Biochemist: The target is a cyclic nucleotide-binding domain-containing protein from the Bacteroidota/Chlorobiota group.

Target sequence: MAIIKKLALKKFLSDIFEVNDKILDEYISNWTEYSIPKNIIITEAKKTERYIYFVIEGIQKSYYLNEGKQHIMFFAYSPSFSGVIESFLTQTPSKYHLETITDSKLLRLSYEKHKQLLQEHRELETLFRKVTERFLLGVIERHHQLMAFNVETRFRSFMTRSPHLLNMISQKDIASYLRIDPTNFSKLINTIKL

Starting nanobody, numbered sequentially: DVQLVESGGGLVQPGGSLRLSCAASGFTFSFYTMGWFRQAPGKEREFIGSISAFTGFTFYAVSEKGRFTISRDNSKNTLYLQMNSLRPEDTAVYYCAAGSRVFFFGYWVYWGQGTLVTVSS

In silico complex, binder last:
Amino acid sequence: MAIIKKLALKKFLSDIFEVNDKILDEYISNWTEYSIPKNIIITEAKKTERYIYFVIEGIQKSYYLNEGKQHIMFFAYSPSFSGVIESFLTQTPSKYHLETITDSKLLRLSYEKHKQLLQEHRELETLFRKVTERFLLGVIERHHQLMAFNVETRFRSFMTRSPHLLNMISQKDIASYLRIDPTNFSKLINTIKL
Amino acid sequence: DVQLVESGGGLVQPGGSLRLSCAASGFTFSFYTMGWFRQAPGKEREFIGSISAFTGFTFYAVSEKGRFTISRDNSKNTLYLQMNSLRPEDTAVYYCAAGSRVFFFGYWVYWGQGTLVTVSS
């Protein structure tokens, strides 16, 4: 079981940058299983994110909580990393909660072990530079859509990449992620053919 | 090296059908949402539809009006587009694309070279 999950992580990383198999296997061998029921906060706001996660199964959300409203920053689902990334990278307190939407099966690695392994192996440093570049490109794309697309275009763009989430995540959370008023989001779904 | 190679384009009469294929290599095909796009001369690239990595859930642009069907075969690393009831306005270069995910955001990271579809009498 753990071998199959670690193989998924290995394939994911190998798609990004080719690392010597011995080095990559050493890195992956330090990842451990972490299973969490739905509706559990994995990382609380004002706490430092001590782990990076890789999603095998399930969905998580990260959000900023303000006056009882959840402002969704992202959804994480397989195959992808999860965690409060800026807190993990800086080792400073998070502004955001990370919470499971569904029962989740993750792999995780501590910041200390991650840092140590990257310091020991230049190829791992190169791999994670490439990972960071892909993350930055995704953040730039989200920023562009939020700044330049109307609500219908933002919704359609989300549906091109993540249509399966419509049946797995509440409309309220998706509307928050897309910055669409919930009433308008409901109308938009009814008028757009899937 | 990542490659997406479209095939199956060509000349077809109005009302005809074509099946396009996109052969993928150099990455883990089953991890990616796959999509089809097209670009007619002098126009912007247009989204046709996509098929998710996990459930095979499909999403189509309203403009295709039920004429196109997207499917994938993960054992063959191949994406398909079945196009029926073709019209002259479907004339375009057709592209496949893979939607990569790193962390929380995705974008169309890999693109094919395109295959030309011409619909004329």

All structures and outcomes here are computed predictions, untested by experiment.

How does Thr33→Arg, in the binder's CDR1, alter recognition?

Structural biologist: Predicted recognition is essentially unchanged. Threonine only grazes target Thr160 and Arg161; arginine hydrogen-bonds to Arg161's backbone and reaches Pro163. Binder Phe59 and Trp108 lose some packing, perhaps cancelling the gain. The starting design remains the parent.

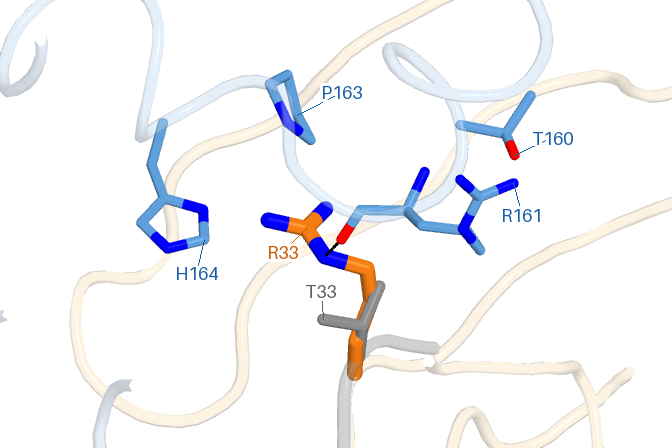
Thr33→Arg near target Thr160, Arg161 and Pro163, with the old side chain gray, the new orange and target residues blue. These views use one predicted model apiece and draw its polar contacts as dashes; the discussion ignores those that don't recur across predictions.

Biochemist: Claim: Phe27→Lys/Phe54→Ser binds better than the parent. Agree or disagree?

Structural biologist: Disagree; it is predicted to bind worse. In CDR1, Lys27 leans against target Asp15, but neighbouring Thr28 loses a hydrogen bond there. In CDR2, serine gives up the ring's packing against target Ser78 and Pro79. Either substitution could be responsible.

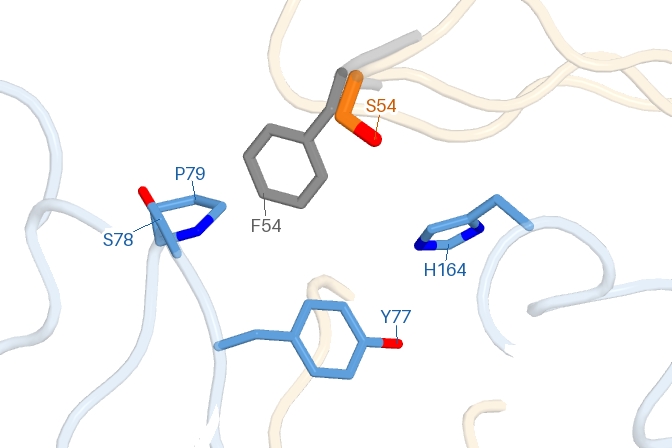
Phe54→Ser near target Ser78 and Pro79.

Biochemist: Does binding survive Val102→Tyr intact?

Structural biologist: No, modelled binding weakens sharply. This CDR3 valine rests against target Arg134, and the mutant cannot be placed reliably. The ring may be too bulky.

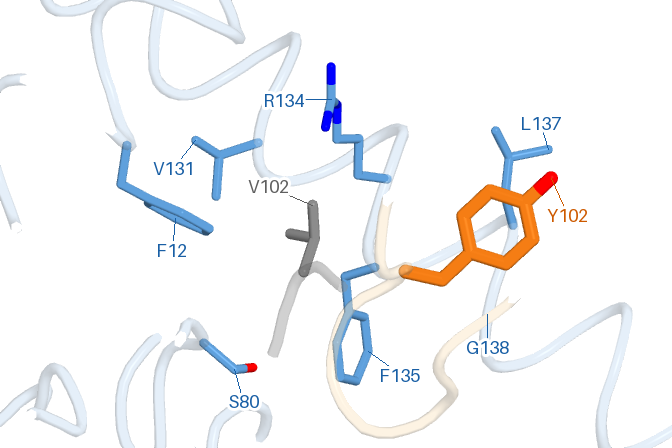
Val102→Tyr near target Val131, Arg134 and Phe135.

Biochemist: Is the Phe105→Trp mutant a stronger binder?

Structural biologist: No, it is expected to bind about as well. The larger CDR3 ring retains target Gly138 and Arg142 while trading Phe135 and Val139 for Tyr177, apparently an even exchange.

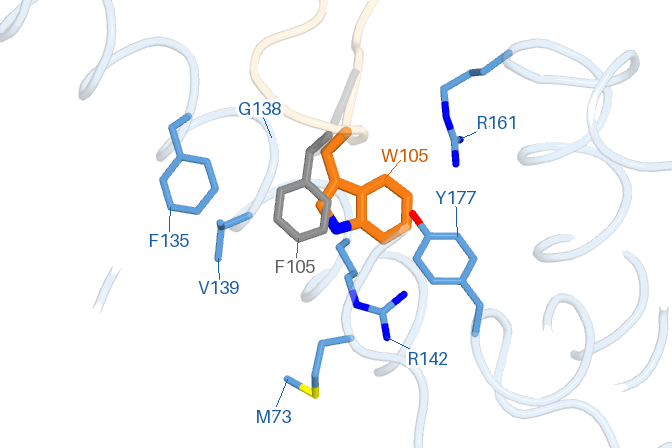
Phe105→Trp near target Gly138, Arg142 and Tyr177.

Biochemist: Phe57→Arg: keep or toss?

Structural biologist: Toss; predicted binding is far worse. The CDR2 phenylalanine covers target Pro163 and His164, whereas the mutant's placement is uncertain. A flexible, charged side chain probably suits that patch poorly.

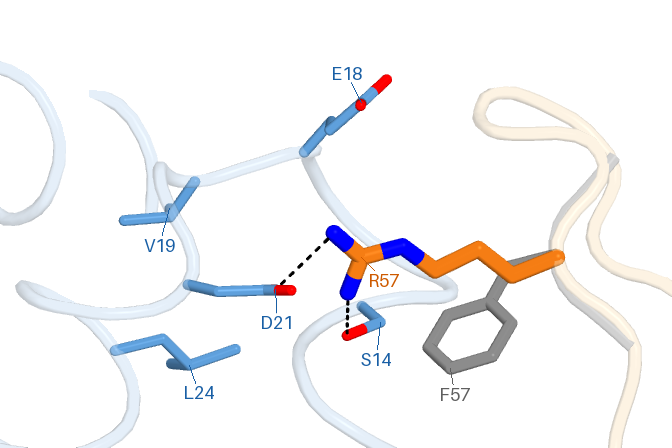
Phe57→Arg near target Ser14, Glu18 and Asp21, with the parent laid onto the new pose.

Biochemist: What does Val102→Glu do to recognition?

Structural biologist: It worsens in the prediction. Glutamate could in principle pair with target Arg134, which valine touches, but no dependable pose emerges. Together with the tyrosine result, this suggests a preference for something compact and nonpolar.

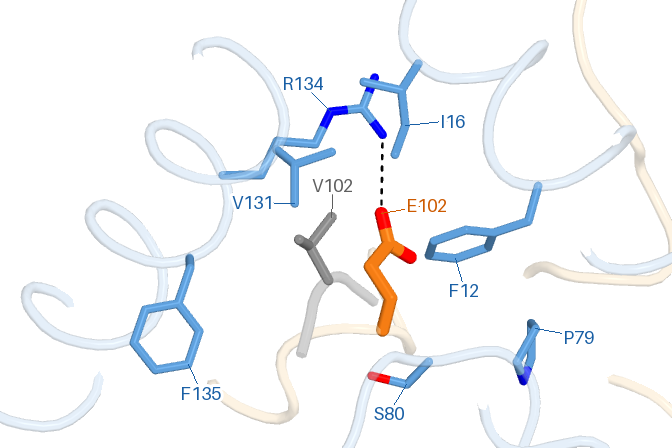
Val102→Glu near target Phe12, Val131 and Arg134.

Biochemist: Suppose I claim Phe59→Thr/Phe103→Ile beats the parent. Do you agree?

Structural biologist: I disagree; computed binding is much worse. In CDR2, Phe59 lies against target Met159, Thr160, Pro163 and Leu194; in CDR3, Phe103 nestles among target Ile52, Phe81, Ile85, Val131 and Phe135. Shrinking both probably loosens two hydrophobic anchors, though the pose is unreliable and their effects cannot be separated.

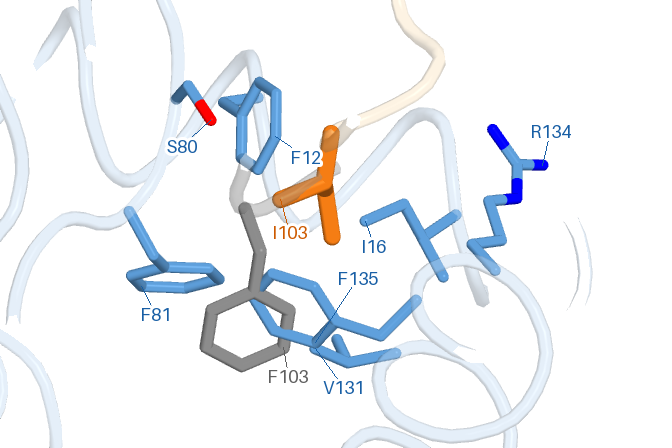
Phe103→Ile near target Phe81, Val131 and Phe135.

Biochemist: Does binding hold up with Phe31→Leu?

Structural biologist: No, it is predicted to weaken. This CDR1 ring fits between target Pro79 and the helix bearing Ala8, Lys11 and Phe12. Leucine leaves the pose in doubt, so hydrophobicity without the broad, flat ring may be insufficient.

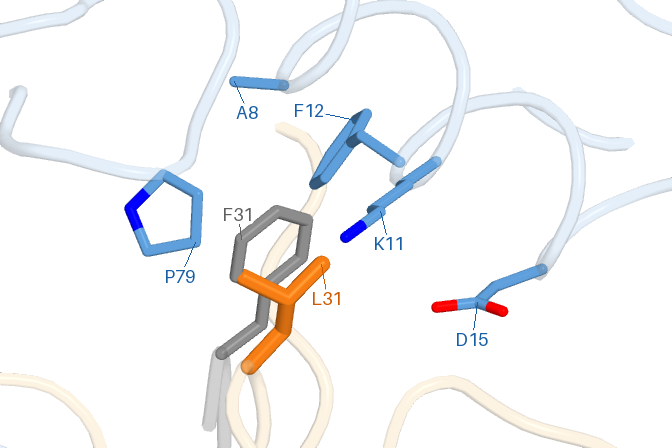
Phe31→Leu near target Ala8, Lys11, Phe12 and Pro79.

Biochemist: Does Tyr32→Trp/Arg101→Asn make a stronger binder?

Structural biologist: No, a far weaker one is predicted. Tyr32 in CDR1 only brushes target Asp15 and Arg134, while Arg101 in CDR3 lies along target Tyr77 and hydrogen-bonds to it. Without a trustworthy mutant structure, I cannot say which contacts fail.

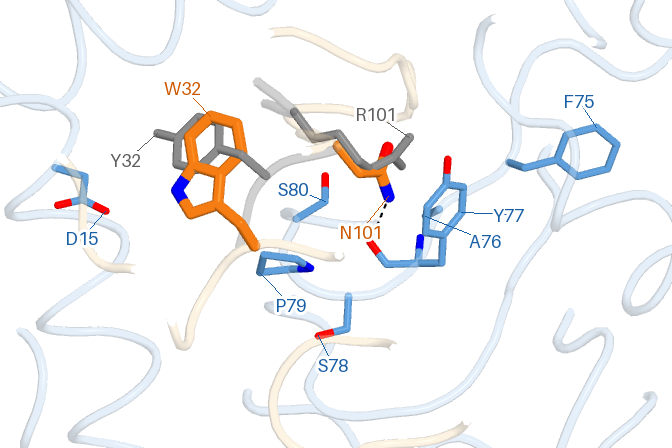
Tyr32→Trp/Arg101→Asn near target Asp15, Tyr77 and Ser80.

Biochemist: Would you keep or toss Phe57→Ile?

Structural biologist: Keep; predicted binding improves greatly, and this becomes the parent. Isoleucine covers target Pro163 and His164, as phenylalanine does. Over in CDR3, Arg101 gains a hydrogen bond to target Tyr77's backbone, and binder Val102's backbone bonds to target Ser80 and Phe81. A smaller side chain that, unlike arginine, stays nonpolar may let the binder seat better.

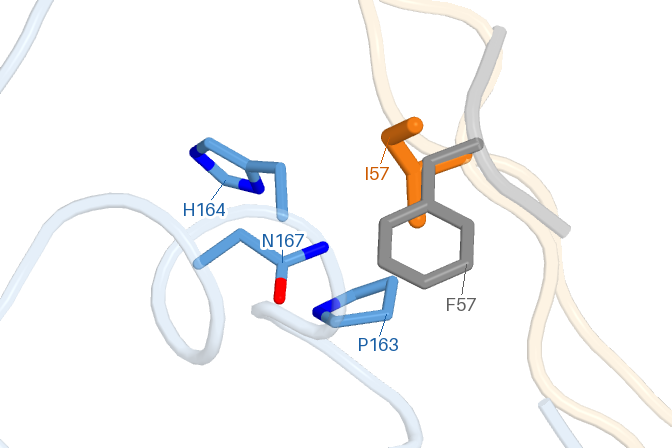
Phe57→Ile near target Pro163 and His164.

Biochemist: How does Thr28→Tyr/Arg101→Val affect recognition?

Structural biologist: Modelled recognition worsens greatly. The parent's Thr28 hydrogen-bonds to target Asp15, and its Arg101 to target Tyr77. Tyrosine may be too long for the first role, and valine's side chain cannot hydrogen-bond, but the mutant's pose is too uncertain to confirm either explanation.

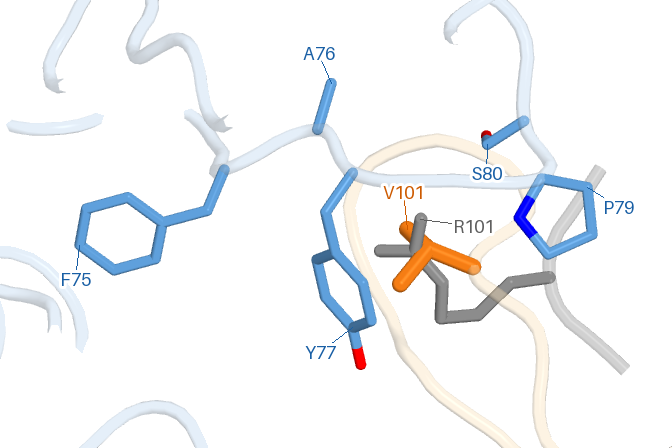
Arg101→Val near target Tyr77, Pro79 and Ser80.

Biochemist: Claim: Phe103→Glu improves on the parent. Agree or disagree?

Structural biologist: Disagree; it is expected to bind far worse. Glutamate abandons the target's hydrophobic pocket around Phe81, Ile85 and Phe135 and hydrogen-bonds to Tyr77 instead. Binder Arg101 and Val102 also lose their newly gained bonds. Burying a charge in that pocket is probably too costly.

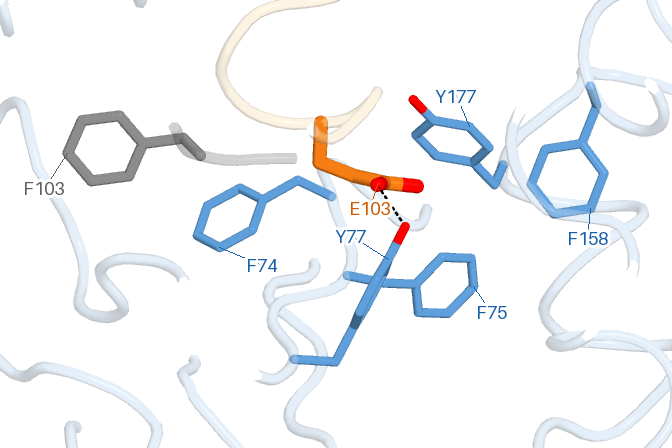
Phe103→Glu near target Phe74, Phe75 and Tyr77, with the parent laid onto the new pose.

Biochemist: Does binding come through Phe104→Tyr/Val109→Ile intact?

Structural biologist: Yes, and it is predicted to improve, so both CDR3 substitutions join the parent. Tyr104 still touches target Phe74, Ile85 and Phe135, and adds hydrogen bonds to the backbone of Gly83 and Ile85. Binder Ile109 settles against target Arg134, which valine scarcely reaches. Either could supply the gain, which comes despite lost backbone bonds to target Ser80.

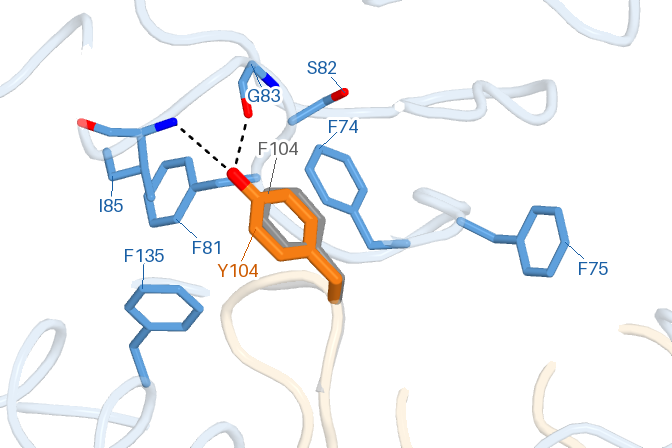
Phe104→Tyr near target Phe74, Gly83 and Ile85.

Biochemist: Is the mutant with Arg101→Asn alone a stronger binder?

Structural biologist: No, it is modelled as much weaker. Asparagine preserves the contacts with target Tyr77, but bonds to Ser80 through its backbone rather than its side chain. Binder Val102 loses its hold on target Phe81, and binder Ser52 on target Pro163. Arginine's reach may help position the loops, though these changes only partly explain so large a drop.

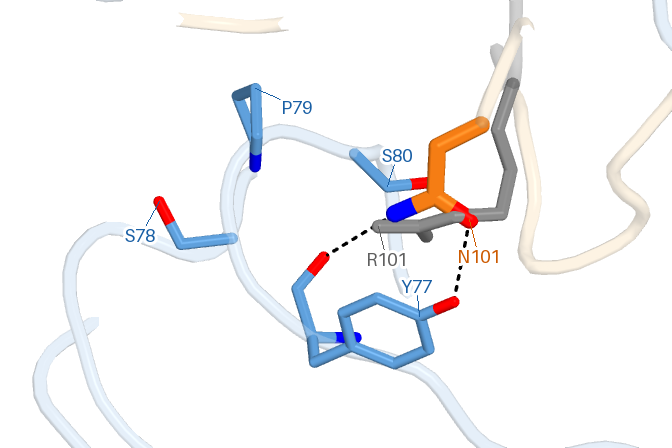
Arg101→Asn near target Tyr77 and Ser80.

Biochemist: Ser100→Asp: keep or toss, for binding?

Structural biologist: Toss; computed binding worsens. This parent's CDR3 serine only skims target Arg134, and aspartate forms a salt bridge with it. However, binder Arg101 loses side-chain hydrogen bonds to target Tyr77 and Ser80, and binder Val102 its backbone bond to target Phe81. That rearrangement seems to outweigh the charge pairing.

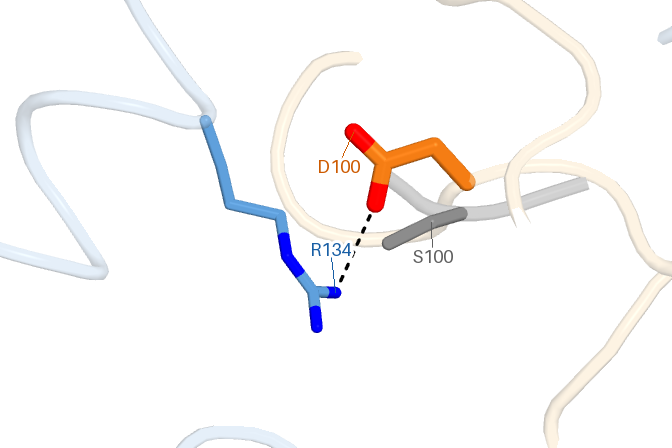
Ser100→Asp near target Arg134.

Biochemist: How does recognition change with Phe103→Met?

Structural biologist: It is predicted to worsen. Methionine retains target Phe81, Ile85 and Phe135 and regains a backbone bond to Ser80, but misses Ile52. It stays in the pocket, unlike glutamate, yet probably fills it less well than the ring.

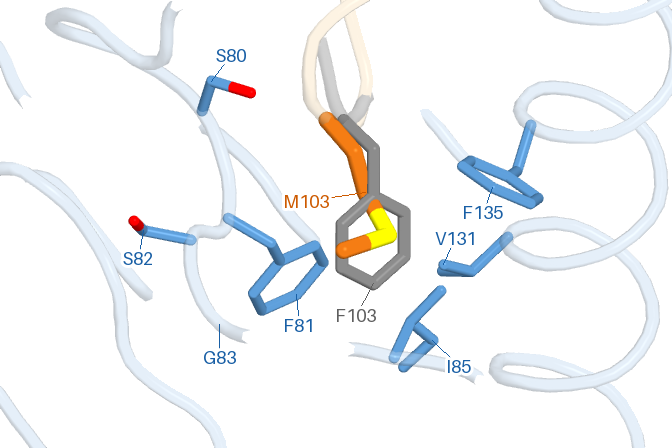
Phe103→Met near target Phe81, Ile85 and Phe135.

Biochemist: Claim: Tyr104→Gly/Tyr107→Thr binds better than the parent. Agreed?

Structural biologist: I disagree; predicted binding is about equal, and the parent stays. Glycine gives up Tyr104's packing and hydrogen bonds, and Thr107, also in CDR3, hardly reaches target Leu137, where tyrosine rests. New contacts, including binder Tyr32's hydrogen bond to target Asp15, may compensate, but they do not fully explain this tolerance.

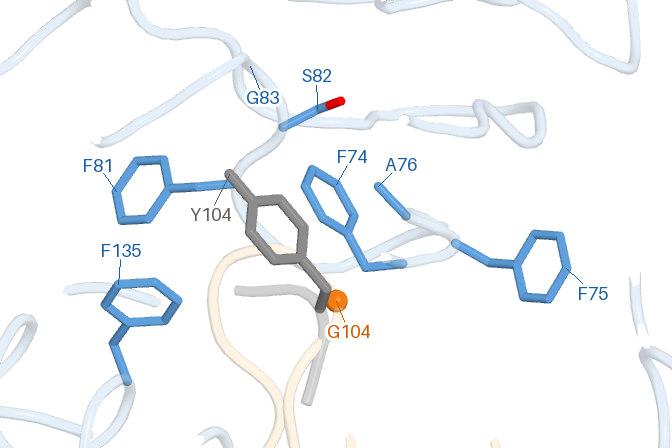
Tyr104→Gly near target Phe74, Phe81 and Gly83.

Biochemist: Which design ranks best overall?

Structural biologist: The one carrying Phe57→Ile/Phe104→Tyr/Val109→Ile. It is predicted to bind far better than the start, with a confidently modelled interface.

Its sequence: DVQLVESGGGLVQPGGSLRLSCAASGFTFSFYTMGWFRQAPGKEREFIGSISAFTGITFYAVSEKGRFTISRDNSKNTLYLQMNSLRPEDTAVYYCAAGSRVFYFGYWIYWGQGTLVTVSS

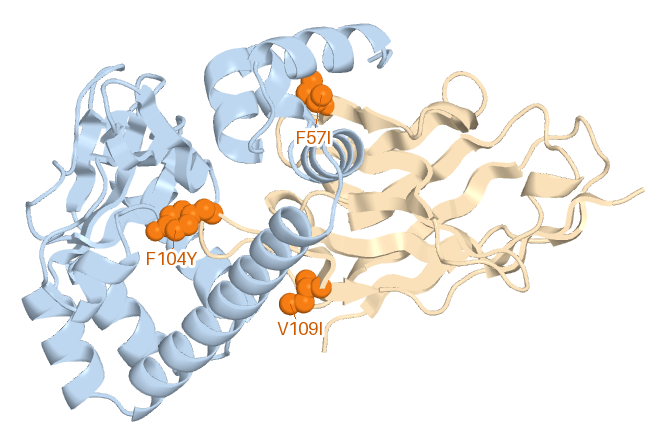
The whole final complex, with the target pale blue, the binder pale orange and its Ile57, Tyr104 and Ile109 side chains as orange spheres.

Biochemist: What does this target want from a binder?

Structural biologist: The predictions favour hydrophobic anchors supported by hydrogen bonds. In CDR3, that means phenylalanine at 103 for the target's Ile52, Phe81, Ile85 and Phe135 pocket, compact valine at 102 against target Phe81, and arginine at 101 for target Tyr77 and Ser80. Binder Tyr104 and Ile109 help as a pair, although the rings at 104 and 107 can be removed together at little apparent cost. Position 105 accepts phenylalanine or tryptophan.

In CDR2, they favour isoleucine at 57 against target Pro163 and His164; in CDR1, phenylalanine at 31 beside target Phe12. Binder Thr28, Phe54 and Phe59 also look worth retaining, though the evidence comes only from double mutants.

They disfavour arginine at binder position 57, acidic residues at 100, 102 or 103, bulk at 102, and smaller side chains at 31, 101 or 103. Even a new salt bridge appears a poor trade if it disturbs CDR3's hydrogen bonds to the target loop from Tyr77 to Phe81.